# Substitutions in a minibinder against a YdeI/OmpD-associated protein

The target, a YdeI/OmpD-associated family protein from Chloroflexota: MNNKLGQPVSDDLALAIQGNVQRLAMWRALRPSCQRGYVRLITEAKRPETRQRRIERVLKMTADYYQRHHQSHQETLKSSKIAS

The starting minibinder, 70 residues long: MSKKELEKEIMKYLEENDGFIPDHAGNNTTYFIMPGFLWIFEDDKPPRKVPYKNLSKKDLEFLLEIAQSQ

The predicted pose of the binder on its target:
């Protein structure tokens, strides 16, 4: 899979994202510069243990970013369409 | 704090954060605070690494504030 700039995502990160619809949506909401940076952080790790921890941290930060920026949008949509 | 002291404090937070701390600046730019340098990713430019020695004391104070807010 490719990031928003057409650059390949590492295979291990791609597997972690593509196996979960919510993770894929959250990844796609990241800015292009952020996607590039996260991929580079993972691919530059030399040890498998460090690489795996960085994947896990990237997934957490991706979800946190989504909540900060998408939660406000979701709350707005909920308020406009939900009758109590 | 001196520049050397600021760098040491930043390094303590990096050790607690798997060796990097992200910061989202504007719509097109993402920073990563790395050991000894700031890694800059922009949508329309190649990535850049800026060593701490090329940052001002004020720049390092700002990086420490970001690290503390994690």
């Amino acid at each position: 899979m490719n990031n928003k700039l057409g650059q390949p995502v590492s295979d291990d990160l791609a597997l972690a994202i593509q196996g979960n619809v919510q993770r894929l949506a959250m990844w796609r909401a990241l800015r292009p510069s952020c996607q590039r940076g996260y991929v580079r952080l993972i691919t530059e790790a030399k040890r498998p243990e460090t690489r795996q921890r960085r994947i896990e941290r990237v997934l957490k930060m991706t979800a946190d970013y989504y909540q900060r920026h998408h939660q406000s949008h979701q709350e707005t949509l909920k308020s406009s369409k939900i009758a109590s | 704090m001196s520049k050397k002291e600021l760098e040491k404090e930043i390094m303590k937070y990096l050790e607690e954060n798997d060796g990097f701390i992200p910061d989202h600046a504007g719509n097109n730019t993402t920073y990563f605070i790395m050991p000894g340098f700031l890694w800059i990713f922009e949508d329309d430019k190649p990535p850049r690494k800026v060593p701490y020695k090329n940052l001002s004391k004020k720049d390092l104070e700002f990086l420490l504030e970001i690290a503390q807010s994690q």

The target's site is mostly helical. Its Gly37, Tyr38, Leu41 and Met61 offer a packing surface, accompanied by polar Ser33, acidic Glu44 and several arginines. The binder meets this surface mainly through strands and loops.

Every structure and outcome here comes from computation rather than measurement. Each round alters the incumbent, the best design so far, and only predicted improvements carry forward. Residues belong to the binder unless assigned to the target.

## Round 1: Phe20→Tyr and Phe41→Gln

Is complex formation favoured or disfavoured by Phe20→Tyr with Phe41→Gln?

Prediction: Disfavoured. Originally, loop residue Phe20 rests against target Leu41, Arg54, Arg57 and Met61, while Phe41 in strand 3 covers target Ser33, Arg36, Gly37 and Arg40. Both replacements add polarity, but the variant cannot be placed reliably, and neither can be blamed alone.

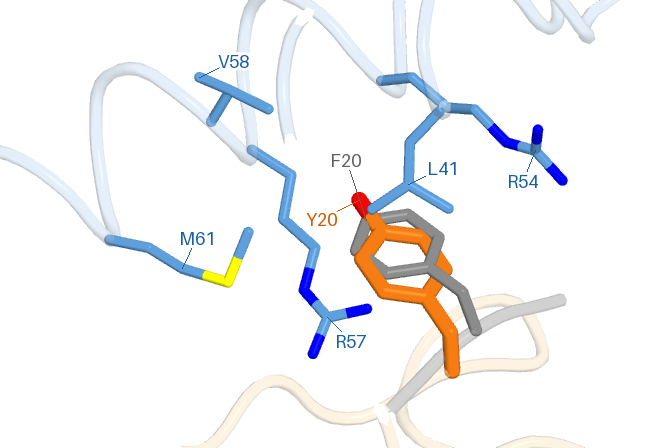
Phe20→Tyr near target Leu41, Arg57 and Met61, with the old side chain gray, the new one orange and target residues blue. Dashes in these pictures mark polar contacts in a single prediction; the discussion ignores those that don't recur across predictions.

## Round 2: Phe20→Val

Does Phe20→Val weaken or strengthen the binder's grip?

Prediction: It strengthens it greatly, and this variant becomes the incumbent. Valine keeps the packing against target Leu41 and Met61 and the backbone hydrogen bond to target Arg57, but sheds the ring's arginine packing. Elsewhere, Lys49 gains a salt bridge to target Glu44, Thr30 gains a backbone hydrogen bond to target Ser33, and Asp18 loses its bridge to target Arg53. A compact hydrophobic group may let the whole interface settle better.

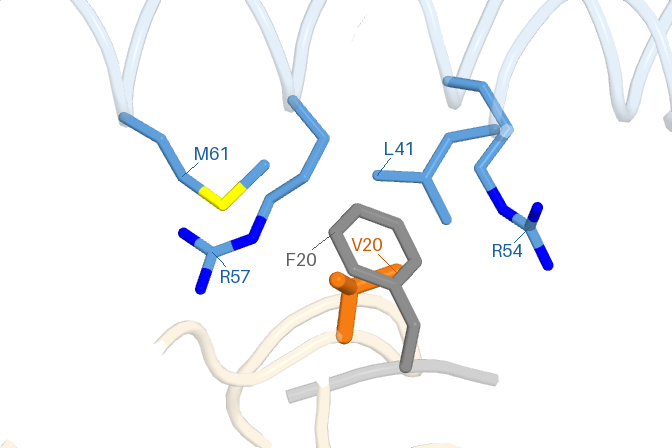
Phe20→Val beside target Leu41, Arg54, Arg57 and Met61.

## Round 3: Phe41→His

How would you characterise binding after Phe41→His?

Prediction: Severely impaired. Histidine still lies against target Gly37 and Arg40 but loses the packing with target Arg36. The smaller, more polar ring probably covers this helix less well.

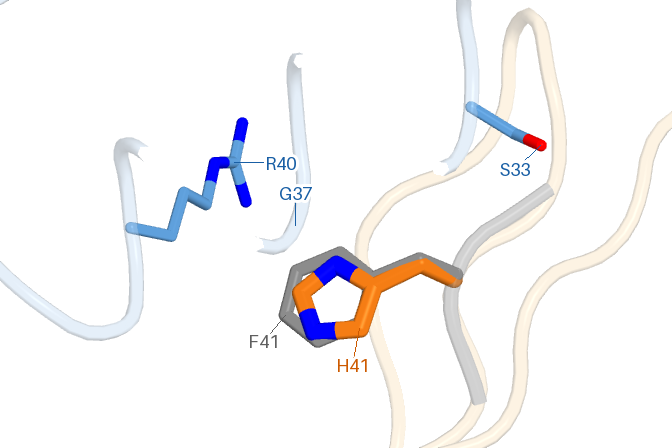
Phe41→His near target Gly37 and Arg40, with the old binder laid onto the new pose.

## Round 4: Met34→Glu

Would Met34→Glu leave binding unaffected?

Prediction: No, binding would drop. This strand 2 position trades packing against target Leu41 for a salt bridge to target Arg40, and the binder shifts. Lost hydrophobic contact and the like charge of nearby target Glu44 plausibly outweigh the new attraction.

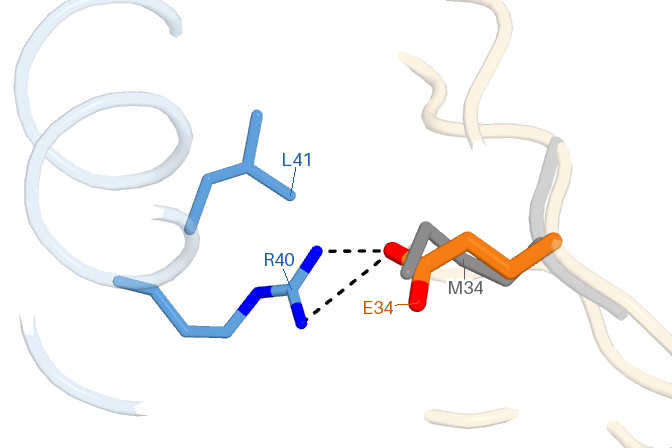
Met34→Glu near target Arg40 and Leu41, with the old binder laid onto the new pose.

## Round 5: Pro22→Thr

Relative to the incumbent, would Pro22→Thr raise or lower binding?

Prediction: Lower it, most likely. Proline in strand 1 sits against target Met61, whereas threonine only grazes target Tyr38 and Met61. The nonpolar ring seems the better partner for methionine.

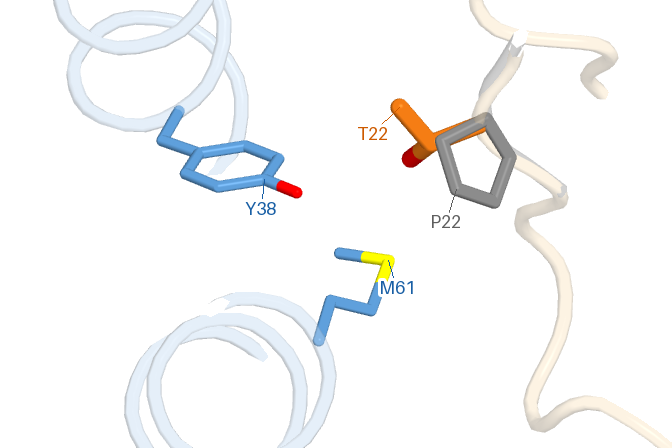
Pro22→Thr near target Tyr38 and Met61, overlaid in the new pose.

## Round 6: Thr30→Asn and Trp39→Gln

Do Thr30→Asn and Trp39→Gln favour or disfavour complex formation?

Prediction: They strongly disfavour it. Thr30 in strand 2 hydrogen-bonds to target Ser33 and the backbone of target Cys34. Trp39 in strand 3 spans target Arg40, Leu41 and Glu44. No dependable arrangement emerges for the variant, and disturbing either patch could be responsible.

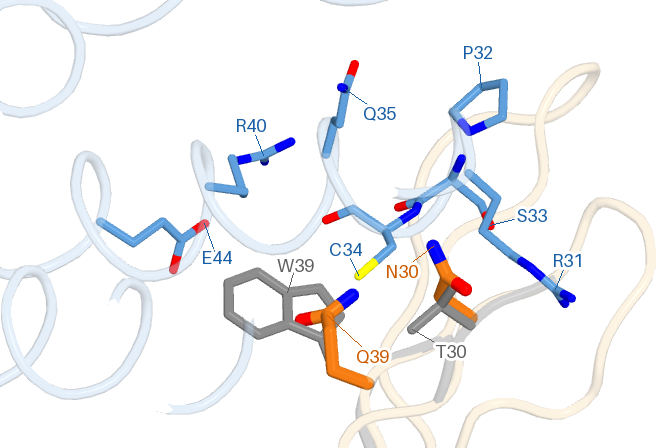
Thr30→Asn and Trp39→Gln on the earlier pose, near target Ser33, Cys34, Arg40 and Glu44.

## Round 7: Trp39→Glu and Phe41→Tyr

Is the grip weakened or strengthened by Trp39→Glu with Phe41→Tyr?

Prediction: Greatly weakened. Both original rings lean on target Arg40. Replacing one with an acid and adding a hydroxyl to the other may spoil that packing, although the new geometry is too uncertain to tell.

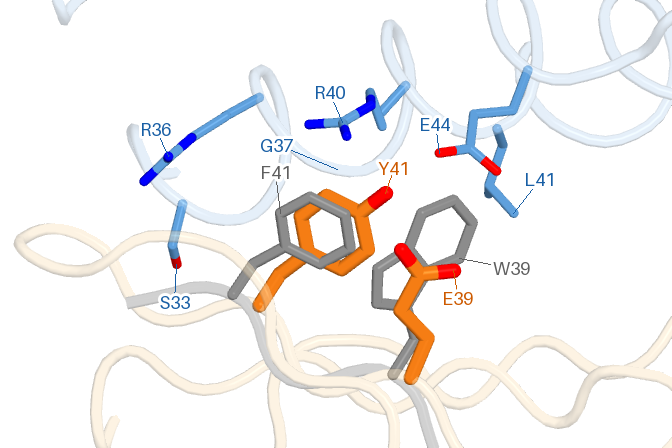
Trp39→Glu and Phe41→Tyr on the earlier pose, near target Gly37, Arg40 and Glu44.

## Round 8: Val20→Phe and Phe41→Tyr

What is the binding outcome of Val20→Phe with Phe41→Tyr?

Prediction: Much poorer binding. Val20 contacts target Leu41 and Met61, and Phe41 covers target Gly37; their replacements cannot be located with confidence. Undoing round 2 could explain the loss, so tyrosine's own effect remains unknown.

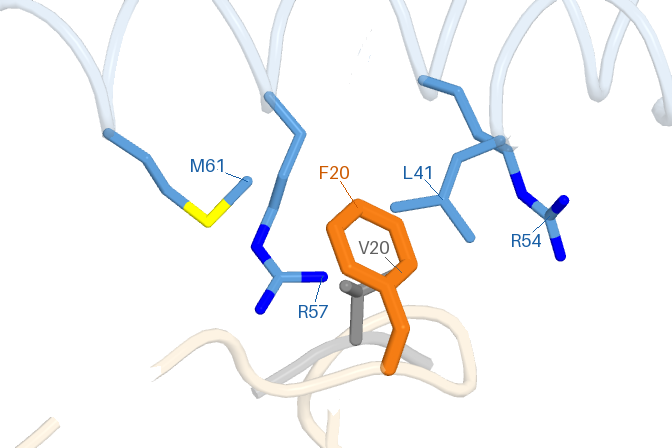
Val20→Phe beside target Leu41, Arg54, Arg57 and Met61.

## Round 9: Asp18→Glu and Asp43→Gln

Is it true that Asp18→Glu with Asp43→Gln leaves binding unaffected?

Prediction: No, binding would fall sharply. Asp18 lies against target Arg57, and Asp43 hydrogen-bonds to the backbone of target Ser33. Longer side chains may fit these loops poorly, but without a trustworthy model of the complex that is conjecture.

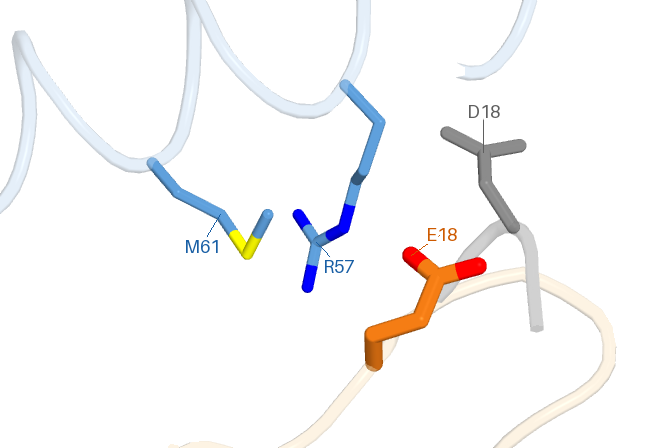
Asp18→Glu on the earlier pose, near target Arg57 and Met61.

## Round 10: Gly26→Asn and Pro47→Asp

Should we expect Gly26→Asn with Pro47→Asp to raise or lower binding?

Prediction: Lower it, most likely. Asp47 forms a salt bridge with target Arg40, which proline only brushes. In another loop, however, Asn26 loses glycine's backbone hydrogen bond to target Arg31. Glycine's flexibility or proline's rigidity may matter more than the added charge pair.

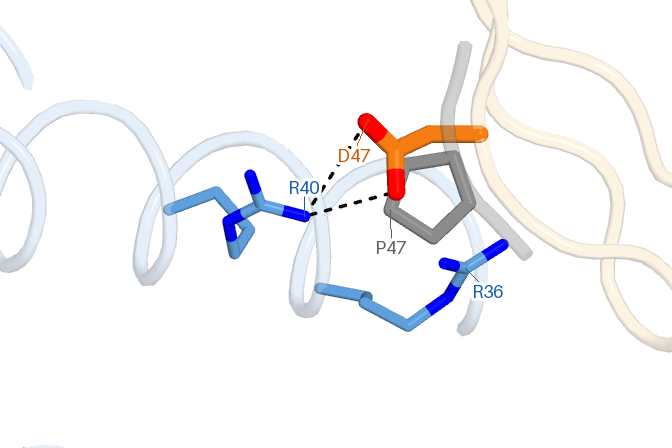
Pro47→Asp beside target Arg36 and Arg40.

## Round 11: Thr29→Ser

Is complex formation favoured or disfavoured by Thr29→Ser?

Prediction: Disfavoured. Either residue makes only glancing contact with target Arg31 and Ser33, so the contacts offer no explanation. Threonine's branched side chain may help stabilise strand 2.

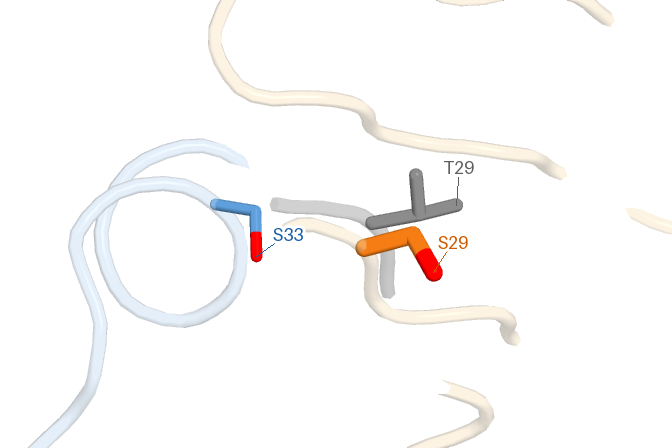
Thr29→Ser beside target Ser33.

## Round 12: Asn17→Asp

Does Asn17→Asp loosen or tighten the grip?

Prediction: It loosens it greatly. Asn17 in helix 1 makes a backbone hydrogen bond to target Arg57. Aspartate loses this and merely skims target Arg53, while Asp18 exchanges packing against target Arg57 for a salt bridge to target Arg54. Extra negative charge apparently rearranges this segment unfavourably, even among arginines.

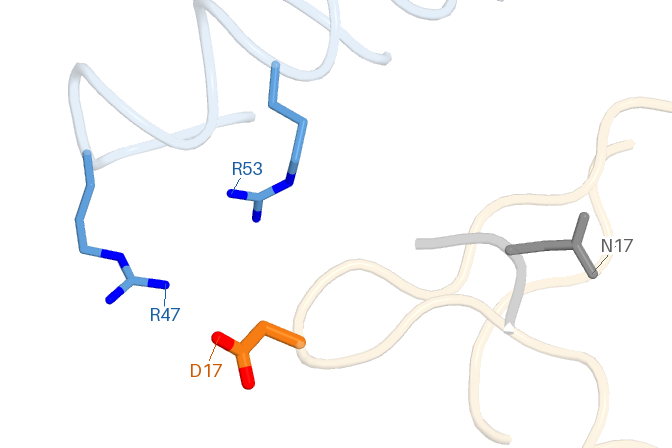
Asn17→Asp near target Arg47 and Arg53, overlaid in the new pose.

## Round 13: Val20→Asp and His24→Val

How would you describe binding after Val20→Asp with His24→Val?

Prediction: Severely impaired. In the incumbent, Val20 meets target Leu41 and Met61, and His24 in strand 1 meets target Cys34 and Tyr65. Burying an acid at position 20 is probably costly, but the variant's placement is uncertain and either substitution could contribute.

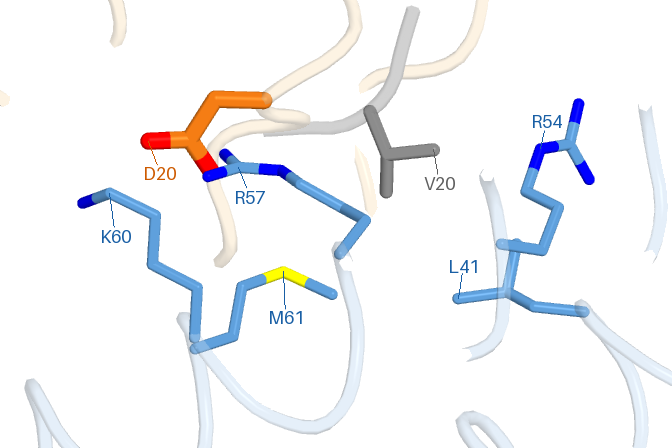
Val20→Asp on the earlier pose, near target Leu41, Arg57 and Met61.

## Round 14: Trp39→Glu

Would Trp39→Glu alone leave binding unaffected?

Prediction: No, binding would drop steeply, even without round 7's tyrosine. No convincing bound arrangement emerges. Glutamate presumably cannot replace tryptophan's broad coverage of target Arg40, Leu41 and Glu44, and may repel the last of these.

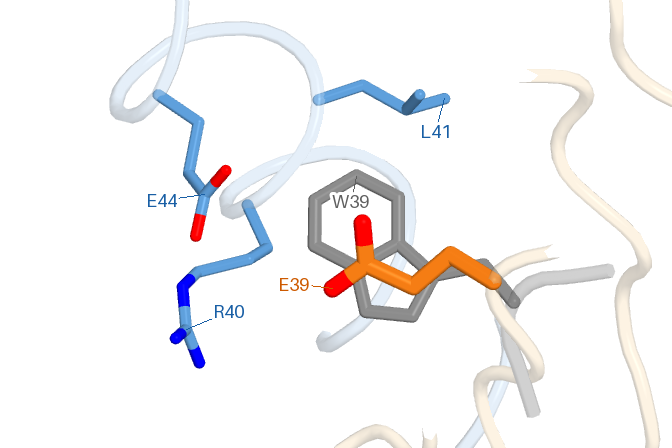
Trp39→Glu on the earlier pose, near target Arg40, Leu41 and Glu44.

## Round 15: His24→Met and Asn27→Asp

Would His24→Met with Asn27→Asp raise or lower binding?

Prediction: Neither; binding would likely be about the same, so the incumbent stays. Methionine preserves the packing against target Cys34 and Tyr65 and adds target Arg31. Loop position 27 hardly reaches that arginine before or after, which may explain why the added charge is tolerated.

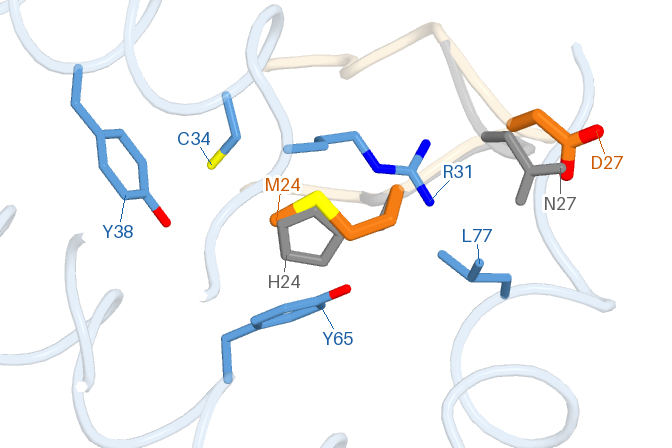
His24→Met and Asn27→Asp near target Arg31, Cys34 and Tyr65, overlaid in the new pose.

## Round 16: Thr29→Tyr and Thr30→Trp

Do Thr29→Tyr and Thr30→Trp favour or disfavour complex formation?

Prediction: They strongly disfavour it. Thr29 is peripheral, but Thr30 fits closely against target Ser33 and Cys34. Bulky rings could crowd out its hydrogen bonds, though the variant's contacts remain unresolved.

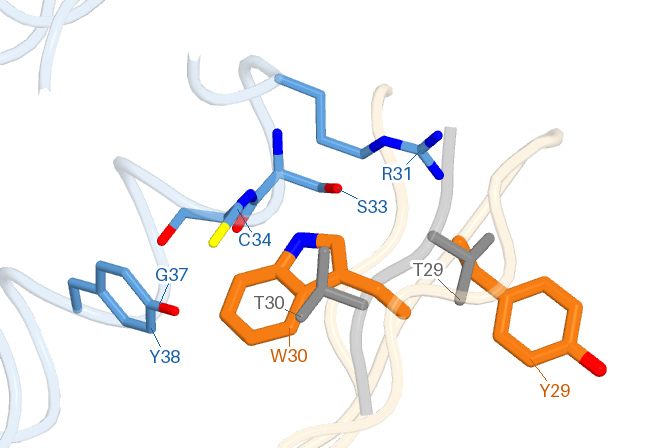
Thr29→Tyr and Thr30→Trp on the earlier pose, near target Arg31, Ser33 and Cys34.

## Round 17: Glu42→Met and Pro46→Asp

Does Glu42→Met with Pro46→Asp weaken or strengthen the grip?

Prediction: It strengthens it, and both substitutions join the incumbent. Position 42 in strand 3 keeps its backbone hydrogen bond to target Arg36, which loop position 46 still only grazes. Asp43 gains packing against target Pro32, perhaps through a loop adjustment, but the contacts single out neither substitution.

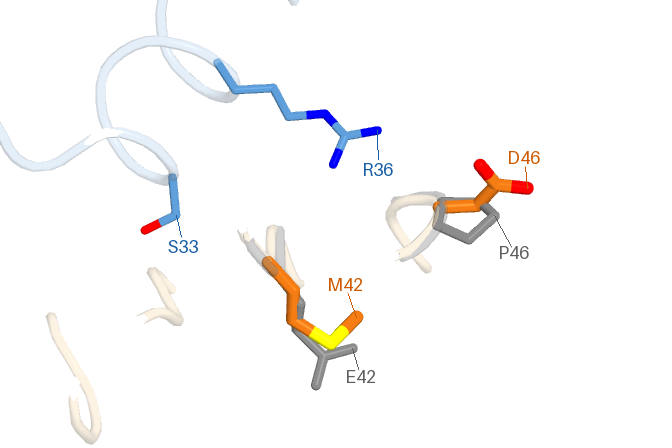
Glu42→Met and Pro46→Asp beside target Ser33 and Arg36.

## The resulting design

The best design overall carries Phe20→Val, Glu42→Met and Pro46→Asp. It has a confidently modelled interface and is predicted to bind far better than the start.

Its sequence: MSKKELEKEIMKYLEENDGVIPDHAGNNTTYFIMPGFLWIFMDDKDPRKVPYKNLSKKDLEFLLEIAQSQ

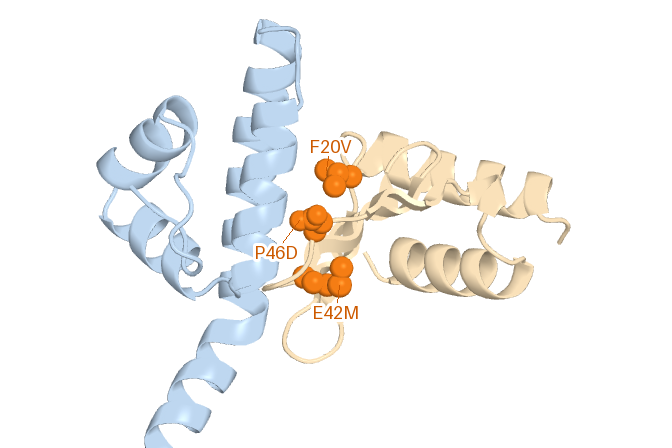
The final complex, with the target pale blue, the binder pale orange and the substituted side chains as orange spheres.

## What this target wants

The predictions favour compact nonpolar residues against target Met61, namely Val20 and Pro22, with broader hydrophobic coverage from Phe32, Met34, Trp39 and Phe41 along the target helix bearing Gly37 and Leu41. Phe32's role rests on contacts alone.

They also favour preserving the polar anchors: small, hydroxyl-bearing Thr30 at target Ser33 and Cys34, and backbone hydrogen bonds to target Arg31, Arg36 and Arg57. Asn17 and Thr29 are preferred to their close relatives aspartate and serine, and Met42 with Asp46 helps as a pair.

The predictions argue against phenylalanine at binder position 20, histidine at 41, and acids at 17, 34 or 39. Despite the target's many arginines, they favour keeping close packing and backbone hydrogen bonds over trading them for salt bridges.